Mutating an antibody Fv against a RelE/ParE family toxin

The starting design was an antibody Fv modelled against a Chroococcales type II toxin-antitoxin system toxin of the RelE/ParE family, possibly just one domain of it. It sat on a largely basic surface, mostly through its heavy chain. Every structure and binding outcome here was computed, and nothing was measured.

Target sequence: MTYKVRLTAKANKVYSEADPILKKKIAKCLKLLQETPKNYPQIKALKGEFAGKYRFRVGDYRVIYTVDDSQSQVIVLLIEHRNQAYRQ

Starting design: VH: EVQLVESGGGLVQPGGSLRLSCAASGFTVSDYEMHWVRQAPGKGLEWVAYIEAGDSVISYADSVKGRFTISADTSKNTAYLQMNSLRAEDTAVYYCARASYYSSPNDPGLEGDYLAYWGQGTLVTVSS VL: DIQMTQSPSSLSASVGDRVTITCRASQSIDTLLAWYQQKPGKAPKLLIYSASSLQSGVPSRFSGSRSGTDFTLTISSLQPEDFATYYCQQSWSNQWTFGQGTKVEIK

Folding the sequences together gives this model.
Amino acid sequence: MTYKVRLTAKANKVYSEADPILKKKIAKCLKLLQETPKNYPQIKALKGEFAGKYRFRVGDYRVIYTVDDSQSQVIVLLIEHRNQAYRQ
Amino acid sequence: EVQLVESGGGLVQPGGSLRLSCAASGFTVSDYEMHWVRQAPGKGLEWVAYIEAGDSVISYADSVKGRFTISADTSKNTAYLQMNSLRAEDTAVYYCARASYYSSPNDPGLEGDYLAYWGQGTLVTVSS
Amino acid sequence: DIQMTQSPSSLSASVGDRVTITCRASQSIDTLLAWYQQKPGKAPKLLIYSASSLQSGVPSRFSGSRSGTDFTLTISSLQPEDFATYYCQQSWSNQWTFGQGTKVEIK
């Protein structure tokens, strides 16, 4: 099953501005989300106030996204360093 | 310079409670997975729980779920394991450990978590 | 959960011997396997991560390899300080599991 992965403007800005090493790692993350958006070692389902979202760990960064199974779609909401506002 | 120091172990009766502390230095506790791993006398290693406080992620082994609670206090840079309803089979040395994340140069989309830093352990004895 | 089965449970070897220890995962874990060394009365020490990568400060006589779900730790020339118990551990799932351990005794 293949999901269409879309990025918000905010997430896309971080991705497009990432250095080459980080950009390559994020690109692999986006490809994996097309295939297995819920079952991969770096993926955790978030709880509490972030319920309904998922986190994919990419080094010191977190890719935060939602999965719409009915439309086979993944929406990447944020790509942020682990010391960013979503965690506070 | 990463250091982990466990404390709070001791002798306790079945059904009793203890709280273990893991004082961390050289890093911020909320930035990493903090793990508890135990080892009963003469036995192998058994993973107990972890917390990644920054991402609000917690996981427990089935053997302790509902009885143990892992937490972290960022202001004290300390992780805790609250152990309730203790049983004789909970007798063990309890290690605190911090995960480190490694990605392969050949597969940067795959990261592994591995326990690179360990404390020296604190003994919990559950006995009548 | 994912079971990690080590073999042998124990072995005796002489200084200079080549020692191999095997760990089998009950399902695919890709390369998410670590090897730890533990000496009596001490905390475990990470030796190998990602199945085959050597942790900083670990002697090069230690190596790891993978074939499918079978993983091997090799000590190319056993030294007196290598007397210890060795554990494999998977980090694929959110519930981590260790192998039961392999005790290496010096003859």
């Amino acid at each position: 099953m293949t999901y269409k992965v879309r990025l918000t403007a905010k997430a896309n800005k971080v991705y497009s501005e990432a250095d080459p090493i980080l950009k390559k790692k994020i690109a692999k993350c986006l490809k994996l989300l097309q295939e297995t958006p819920k079952n991969y070692p770096q993926i955790k389902a978030l709880k509490g106030e972030f319920a309904g979202k998922y986190r994919f760990r990419v080094g010191d960064y977190r890719v935060i996204y939602t999965v719409d199974d009915s439309q086979s779609q993944v929406i990447v909401l944020l790509i942020e360093h682990r010391n960013q506002a979503y965690r506070q | 310079e990463v250091q982990l120091v466990e404390s709070g172990g001791g002798l306790v009766q079945p059904g009793g409670s203890l709280r273990l502390s893991c004082a961390a230095s050289g890093f911020t506790v909320s930035d990493y997975e903090m793990h508890w791993v135990r080892q009963a006398p003469g036995k192998g290693l058994e993973w107990v729980a972890y917390i990644e406080a920054g991402d609000s992620v917690i996981s427990y082994a089935d053997s302790v779920k509902g009885r143990f609670t892992i937490s972290a206090d960022t202001s004290k840079n300390t992780a805790y394991l609250q152990m309730n309803s203790l049983r004789a089979e909970d007798t063990a040395v309890y290690y605190c450990a911090r995960a480190s994340y490694y990605s392969s140069p050949n597969d940067p989309g795959l990261e592994g978590d591995y326990l690179a830093y360990w404390g020296q352990g604190t003994l919990v004895t559950v006995s009548s | 959960d994912i079971q990690m089965t080590q073999s042998p449970s124990s072995l005796s070897a002489s200084v200079g011997d080549r020692v191999t220890i095997t760990c089998r995962a009950s399902q695919s874990i890709d390369t998410l396997l670590a090897w730890y060394q533990q000496k009596p009365g001490k905390a475990p020490k990470l030796l190998i991560y990602s199945a085959s990568s050597l942790q900083s400060g670990v002697p090069s006589r230690f190596s790891g390899s993978r074939s499918g779900t079978d993983f091997t730790l090799t000590i190319s020339s056993l030294q007196p300080e290598d007397f210890a118990t060795y554990y494999c551990q998977q980090s694929w799932s959110n519930q981590w599991t260790f192998g039961q351990g392999t005790k290496v005794e010096i003859k």

Binder residues carry HC (heavy chain) or LC (light chain), and residues without a prefix belong to the target. Numbering runs sequentially along each chain.

In CDR-H2, HC Glu52 and HC Asp55 formed salt bridges with the strand residues Arg55 and Arg62. HC Glu33 in CDR-H1, along with HC Glu111 and HC Asp113 in CDR-H3, paired with Arg57. CDR-H3 also reached Lys25 on a helix and the loop around Tyr40 and Gln42, where LC Leu32 and LC Trp92 rested against Pro41. This design served as the current lead at the outset.

Think of HC p.Asp31Asn + LC p.Asn94Lys as a large downgrade to predicted binding. HC Asp31 in CDR-H1 had hydrogen bonded to Arg82 through its backbone, and LC Asn94 in CDR-L3 to Lys44. The variant could not be placed reliably, so its new contacts were unknown. Removing an acid and putting a lysine beside Lys44 plausibly both worked against a basic surface.

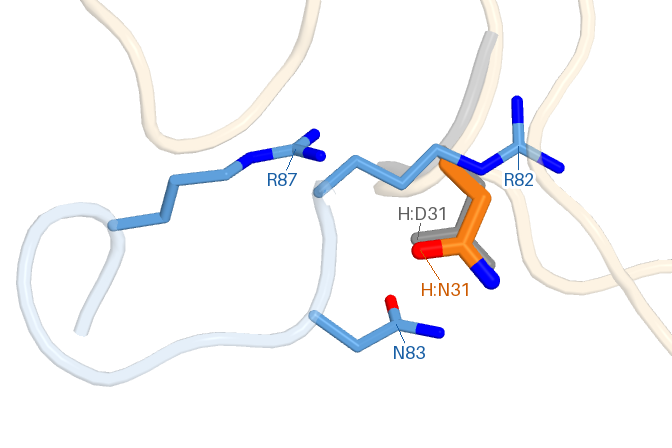
HC p.Asp31Asn overlaid on the earlier pose near Arg82, Asn83 and Arg87, with the old side chain gray, the new one orange and target residues blue. Here and below, any dashes link polar atoms that lie close in one sampled model; the text counts only contacts that most of the models share.

The HC p.Tyr50Ala + HC p.Val57His variant was built from the current lead and was predicted to be the weaker binder. Both CDR-H2 residues had met Lys44, the tyrosine by a hydrogen bond and the valine by packing. No dependable pose emerged, but alanine cannot supply that bond, and histidine may have fitted the valine's space poorly.

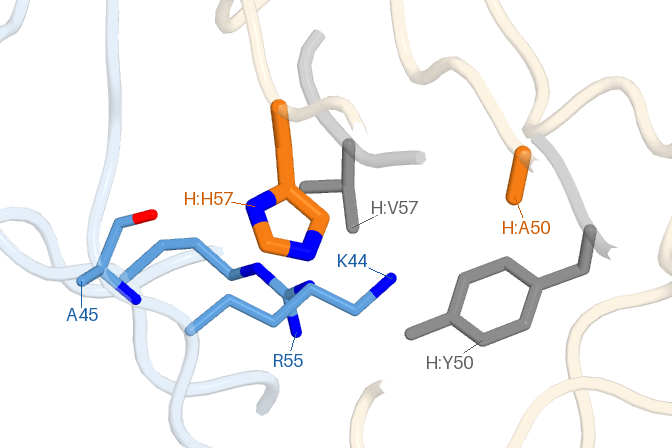
HC p.Tyr50Ala + HC p.Val57His beside Lys44, Ala45 and Arg55.

With HC p.Asp55Pro + HC p.Tyr101Met, predicted binding was badly compromised. HC Asp55 had formed salt bridges with Arg55, Arg62 and Arg87 and a hydrogen bond with Tyr86, while HC Tyr101 in CDR-H3 had lain against Arg57. The variant's placement was uncertain. Proline removes the charge and restricts the backbone, making it the likelier culprit, though the mutations were not tested separately.

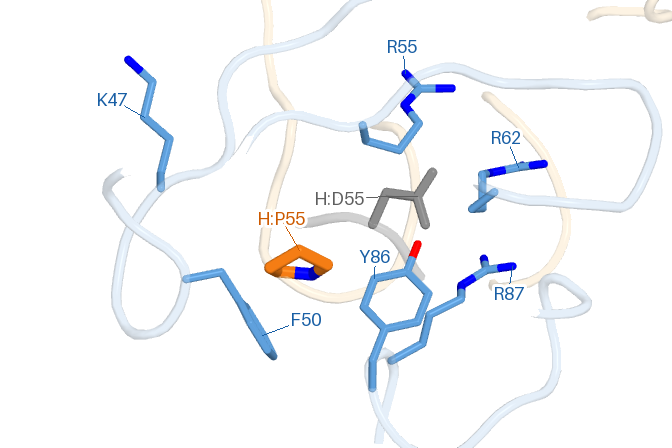
HC p.Asp55Pro overlaid on the earlier pose near Arg55, Arg62, Tyr86 and Arg87.

HC p.Glu52Gln + LC p.Trp92Leu amounted to a steep downgrade in the prediction. HC Glu52 had paired with Arg55 and Arg62, and LC Trp92 had covered Pro41. The model found no convincing arrangement. Glutamine keeps glutamate's shape without its charge, and leucine lacks the flat aromatic face that suits proline, so either loss could have mattered.

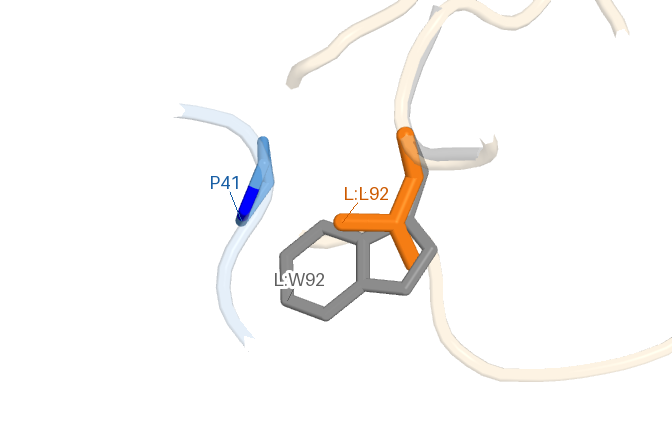
LC p.Trp92Leu overlaid on the earlier pose beside Pro41.

The HC p.Glu111Ile + LC p.Asn94Val variant, also made from the current lead, was predicted to bind far more weakly. HC Glu111 had formed a salt bridge with Arg57, hydrogen bonded to Gln42 and the Gly59 backbone, and nestled against Val58. No trustworthy pose resulted. Nonpolar side chains could replace neither that salt bridge nor the LC Asn94 bond to Lys44, which probably explained the drop.

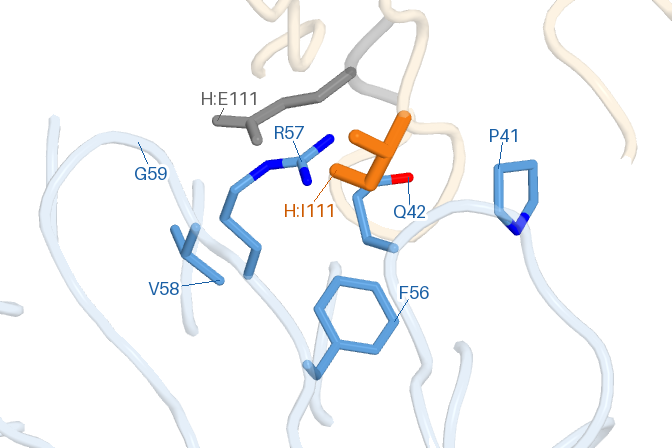
HC p.Glu111Ile overlaid on the earlier pose among Gln42, Arg57, Val58 and Gly59.

With HC p.Asp31Ser + HC p.Ser56Tyr, predicted binding improved, and this variant became the current lead. HC Ser31 kept the backbone bond to Arg82. In CDR-H2, HC Ser56 had only grazed Lys47, whereas the tyrosine made a backbone-to-backbone hydrogen bond with it, bonded to Glu49, and lay against Glu49, Phe50 and Tyr86. HC Asp55 gained packing against Tyr86, although it and HC Gly54 lost Arg87, and HC Glu33 lost Arg57. The gain probably came from an aromatic ring filling unused space, but no variant isolated it.

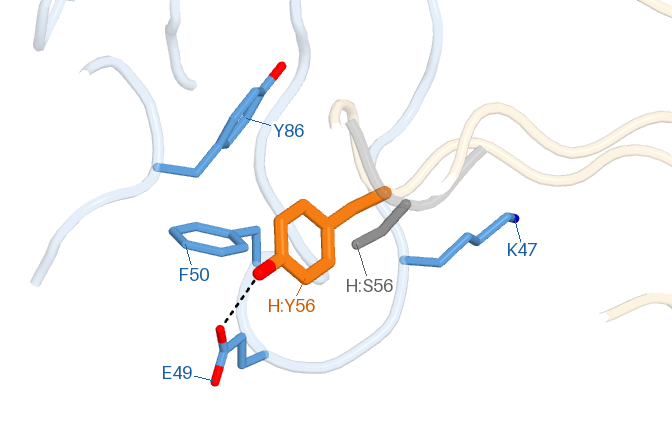
HC p.Ser56Tyr with Lys47, Glu49, Phe50 and Tyr86.

Think of HC p.Tyr101Glu + HC p.Asp113Asn as a major setback for predicted binding. In the current lead, HC Tyr101 lay against Arg57 and Gly59 and hydrogen bonded to Asp60 and the Gly59 backbone. The glutamate kept only Arg57, now with a salt bridge, and HC Glu52 also picked up that arginine. However, HC Asn113 barely reached Arg57, and HC Glu111 lost its salt bridge there too. Acids around this arginine were apparently not interchangeable.

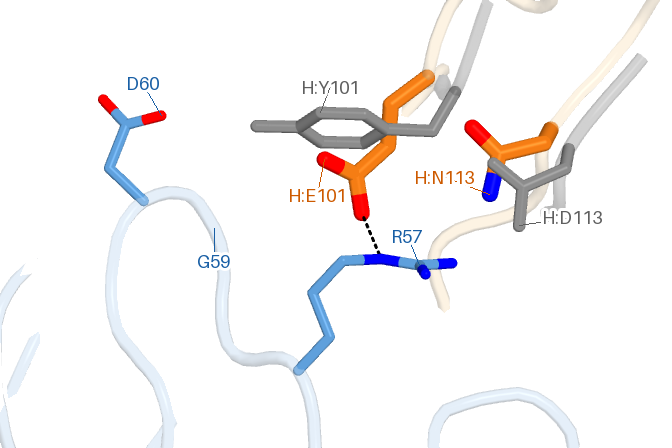
HC p.Tyr101Glu + HC p.Asp113Asn around Arg57, Gly59 and Asp60.

The HC p.Asp107Gly + HC p.Gly112Val variant came from the same lead and was much the weaker binder in the prediction. HC Asp107 had paired with Lys28 on the helix, while HC Gly112 only brushed Arg57. The resulting pose was too uncertain to read. Besides losing a salt bridge, CDR-H3 may have been distorted by a branched residue replacing a flexible glycine.

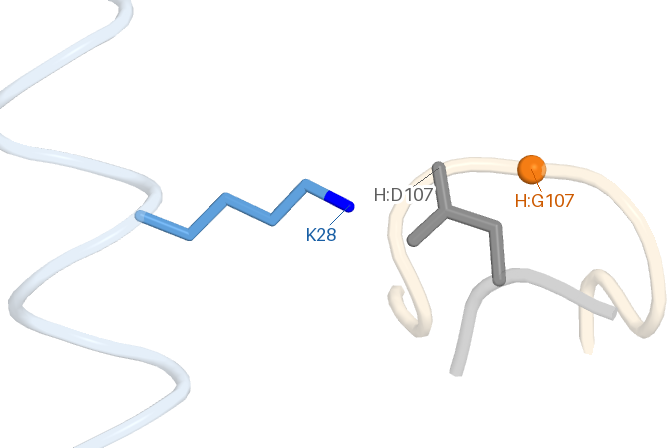
HC p.Asp107Gly beside Lys28.

Making HC p.Glu111Thr + LC p.Trp92Met severely compromised modelled binding. The glutamate had linked Gln42, Arg57 and Gly59, and the tryptophan had covered Tyr40 and Pro41. Again there was no reliable placement. Threonine is short and uncharged, and methionine has no ring, so both anchors were plausibly weakened.

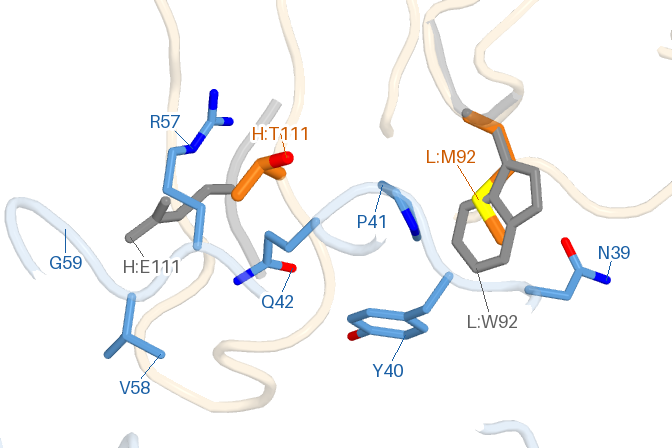
HC p.Glu111Thr + LC p.Trp92Met overlaid on the earlier pose near Tyr40, Pro41, Gln42 and Arg57.

HC p.Asp55Leu + HC p.Glu111Asn counted as a large predicted downgrade. These acids had engaged Arg55 and Arg62 on one side and Arg57 on the other, and without them the model settled on no credible pose. Leucine is nonpolar and asparagine is polar but neutral, so the lost charge pairing was the simplest explanation.

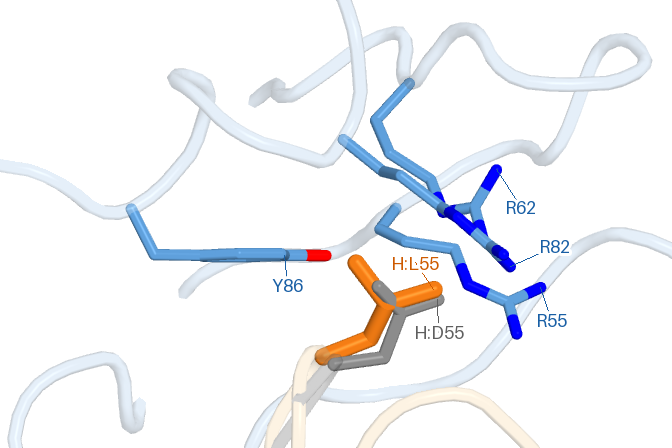
HC p.Asp55Leu overlaid on the earlier pose near Arg55, Arg62, Arg82 and Tyr86.

The HC p.Asp55Trp + HC p.Gly109Asn variant was predicted to bind more weakly than the current lead. The tryptophan gave up the salt bridges but spread across Arg62, Ile64, Glu80, Arg82, Gln84 and Tyr86, bonding to the Arg82 and Gln84 backbones. HC Asn109 kept the glycine's backbone bond to Gln42, while adding a bond to the Lys25 backbone and packing against Lys28. Nearby, HC Tyr32 gained Arg82 and HC Gly54 gained Tyr86, but LC Trp92 lost Tyr40. The broader contact seemingly did not repay the missing charge.

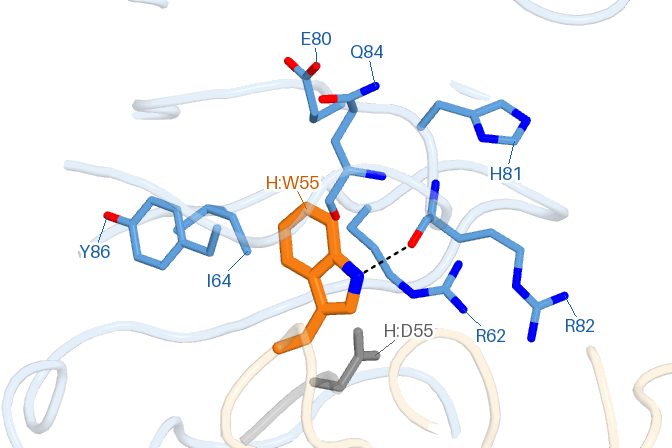
HC p.Asp55Trp among Arg62, Ile64, Glu80, Arg82, Gln84 and Tyr86.

With HC p.Asn106Asp + LC p.Asp30Asn, predicted binding was improved, and both mutations were carried into the current lead. Neither position, in CDR-H3 and CDR-L1 respectively, touched the target consistently before or after, so the contacts did not explain the gain. An effect on loop shape or longer-range electrostatics was possible.

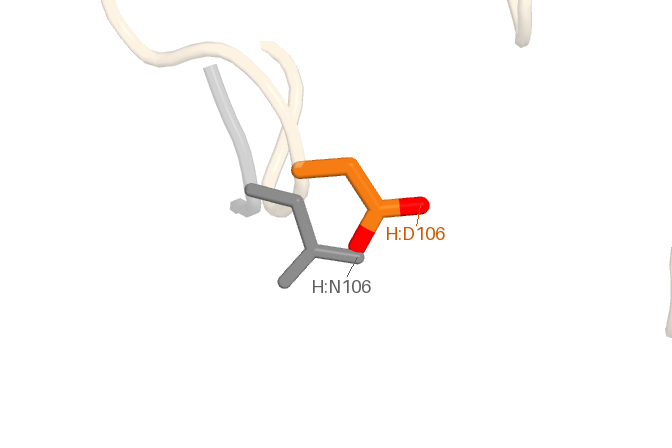
HC p.Asn106Asp, with no target residue close enough to be drawn.

Think of HC p.Ile58Ala + HC p.Tyr101Asn as roughly neutral for predicted binding, leaving the current lead unchanged. HC position 58 in CDR-H2 only skimmed Lys47 with either side chain. HC Asn101 lost the tyrosine's contacts with Gly59 and Asp60 and hardly met Arg57, while HC Glu52 gained a salt bridge to that arginine. The tyrosine thus looked replaceable, which cast more suspicion on the mutations that had accompanied its earlier replacements.

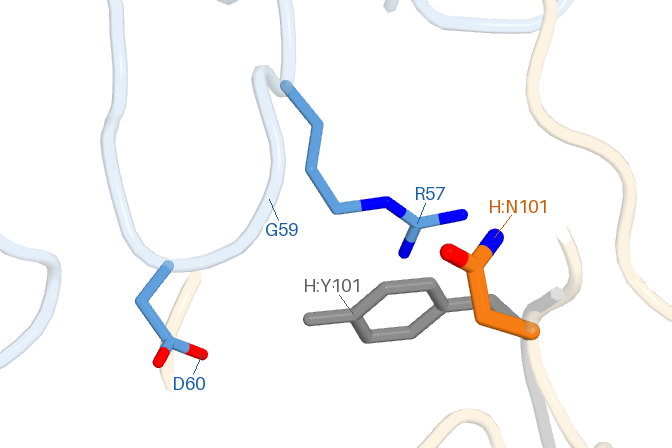
HC p.Tyr101Asn near Arg57, Gly59 and Asp60.

The HC p.Asp55Gly + HC p.Tyr101Phe variant was built from the current lead and was predicted to be far weaker. HC Gly55 lost Arg55, Arg62 and Tyr86, making only glancing contact with Lys47. HC Phe101 still lay against Gly59 and Asp60, but without the tyrosine's hydrogen bonds or its Arg57 contact. HC Ser31 gained a bond to Asn83 and HC Glu33 a salt bridge to Arg55, while LC Trp92 lost Tyr40. Since asparagine had been tolerated at HC position 101, the missing aspartate was the likelier cause.

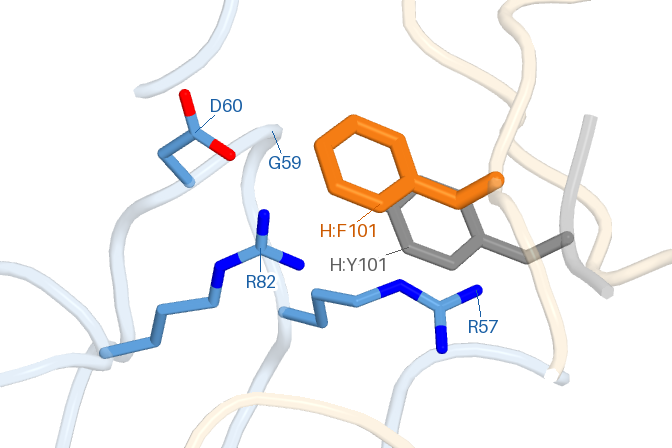
HC p.Tyr101Phe near Arg57, Gly59, Asp60 and Arg82.

With HC p.Gly54Arg + HC p.Gly109Phe, binding was predicted to improve, and the variant became the current lead. HC Phe109 kept the backbone bond to Gln42 and settled against Lys25, Lys28, Cys29 and Leu32 on the helix, plus Tyr40 and Phe56. HC Gly54 had scarcely touched Tyr86, whereas the arginine bonded to Asn83 but sat near the like-charged Arg82. HC Tyr101 lost its bond to the Gly59 backbone. Burying a ring in a largely nonpolar pocket probably drove the gain, although the arginine's share was unresolved.

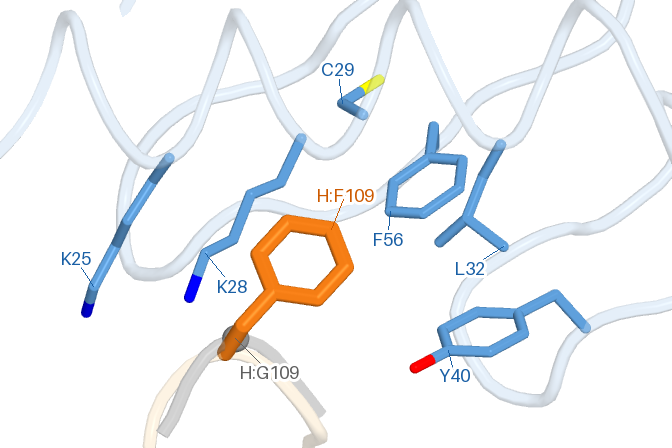
HC p.Gly109Phe among Lys25, Lys28, Cys29, Leu32, Tyr40 and Phe56.

That variant was the best overall, carrying HC p.Asp31Ser + p.Gly54Arg + p.Ser56Tyr + p.Asn106Asp + p.Gly109Phe and LC p.Asp30Asn. It was predicted to bind far better than the starting design, with a confidently modelled interface.

Final design: VH: EVQLVESGGGLVQPGGSLRLSCAASGFTVSSYEMHWVRQAPGKGLEWVAYIEARDYVISYADSVKGRFTISADTSKNTAYLQMNSLRAEDTAVYYCARASYYSSPDDPFLEGDYLAYWGQGTLVTVSS VL: DIQMTQSPSSLSASVGDRVTITCRASQSINTLLAWYQQKPGKAPKLLIYSASSLQSGVPSRFSGSRSGTDFTLTISSLQPEDFATYYCQQSWSNQWTFGQGTKVEIK

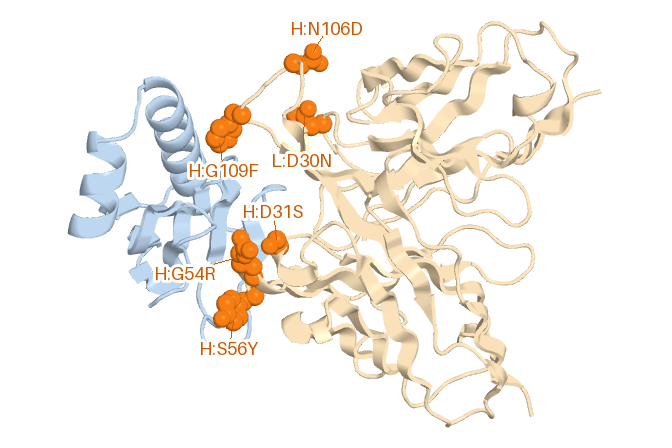
The whole final complex, with the target pale blue, the binder pale orange and the side chains that differ from the start shown as orange spheres.

For this target, the predictions favored an acidic core flanked by aromatic packing. They favored HC Glu52 and HC Asp55 facing Arg55 and Arg62, and HC Glu111 and HC Asp113 facing Arg57. Around these, the preferred rings were HC Tyr56 against Phe50 and Tyr86, HC Phe109 in the pocket beside the helix, and LC Trp92 over Tyr40 and Pro41, with HC Tyr50 offering Lys44 a hydrogen bond. HC positions 58 and 101 looked more forgiving. Because mutations came in pairs, these assignments remained inferences. The clearest thing to avoid was neutralizing the core acids, even in exchange for broader packing, while trimming LC Trp92, disturbing the partners of Lys44, or changing HC Asp107 and HC Gly112 together also went with weaker predicted binding.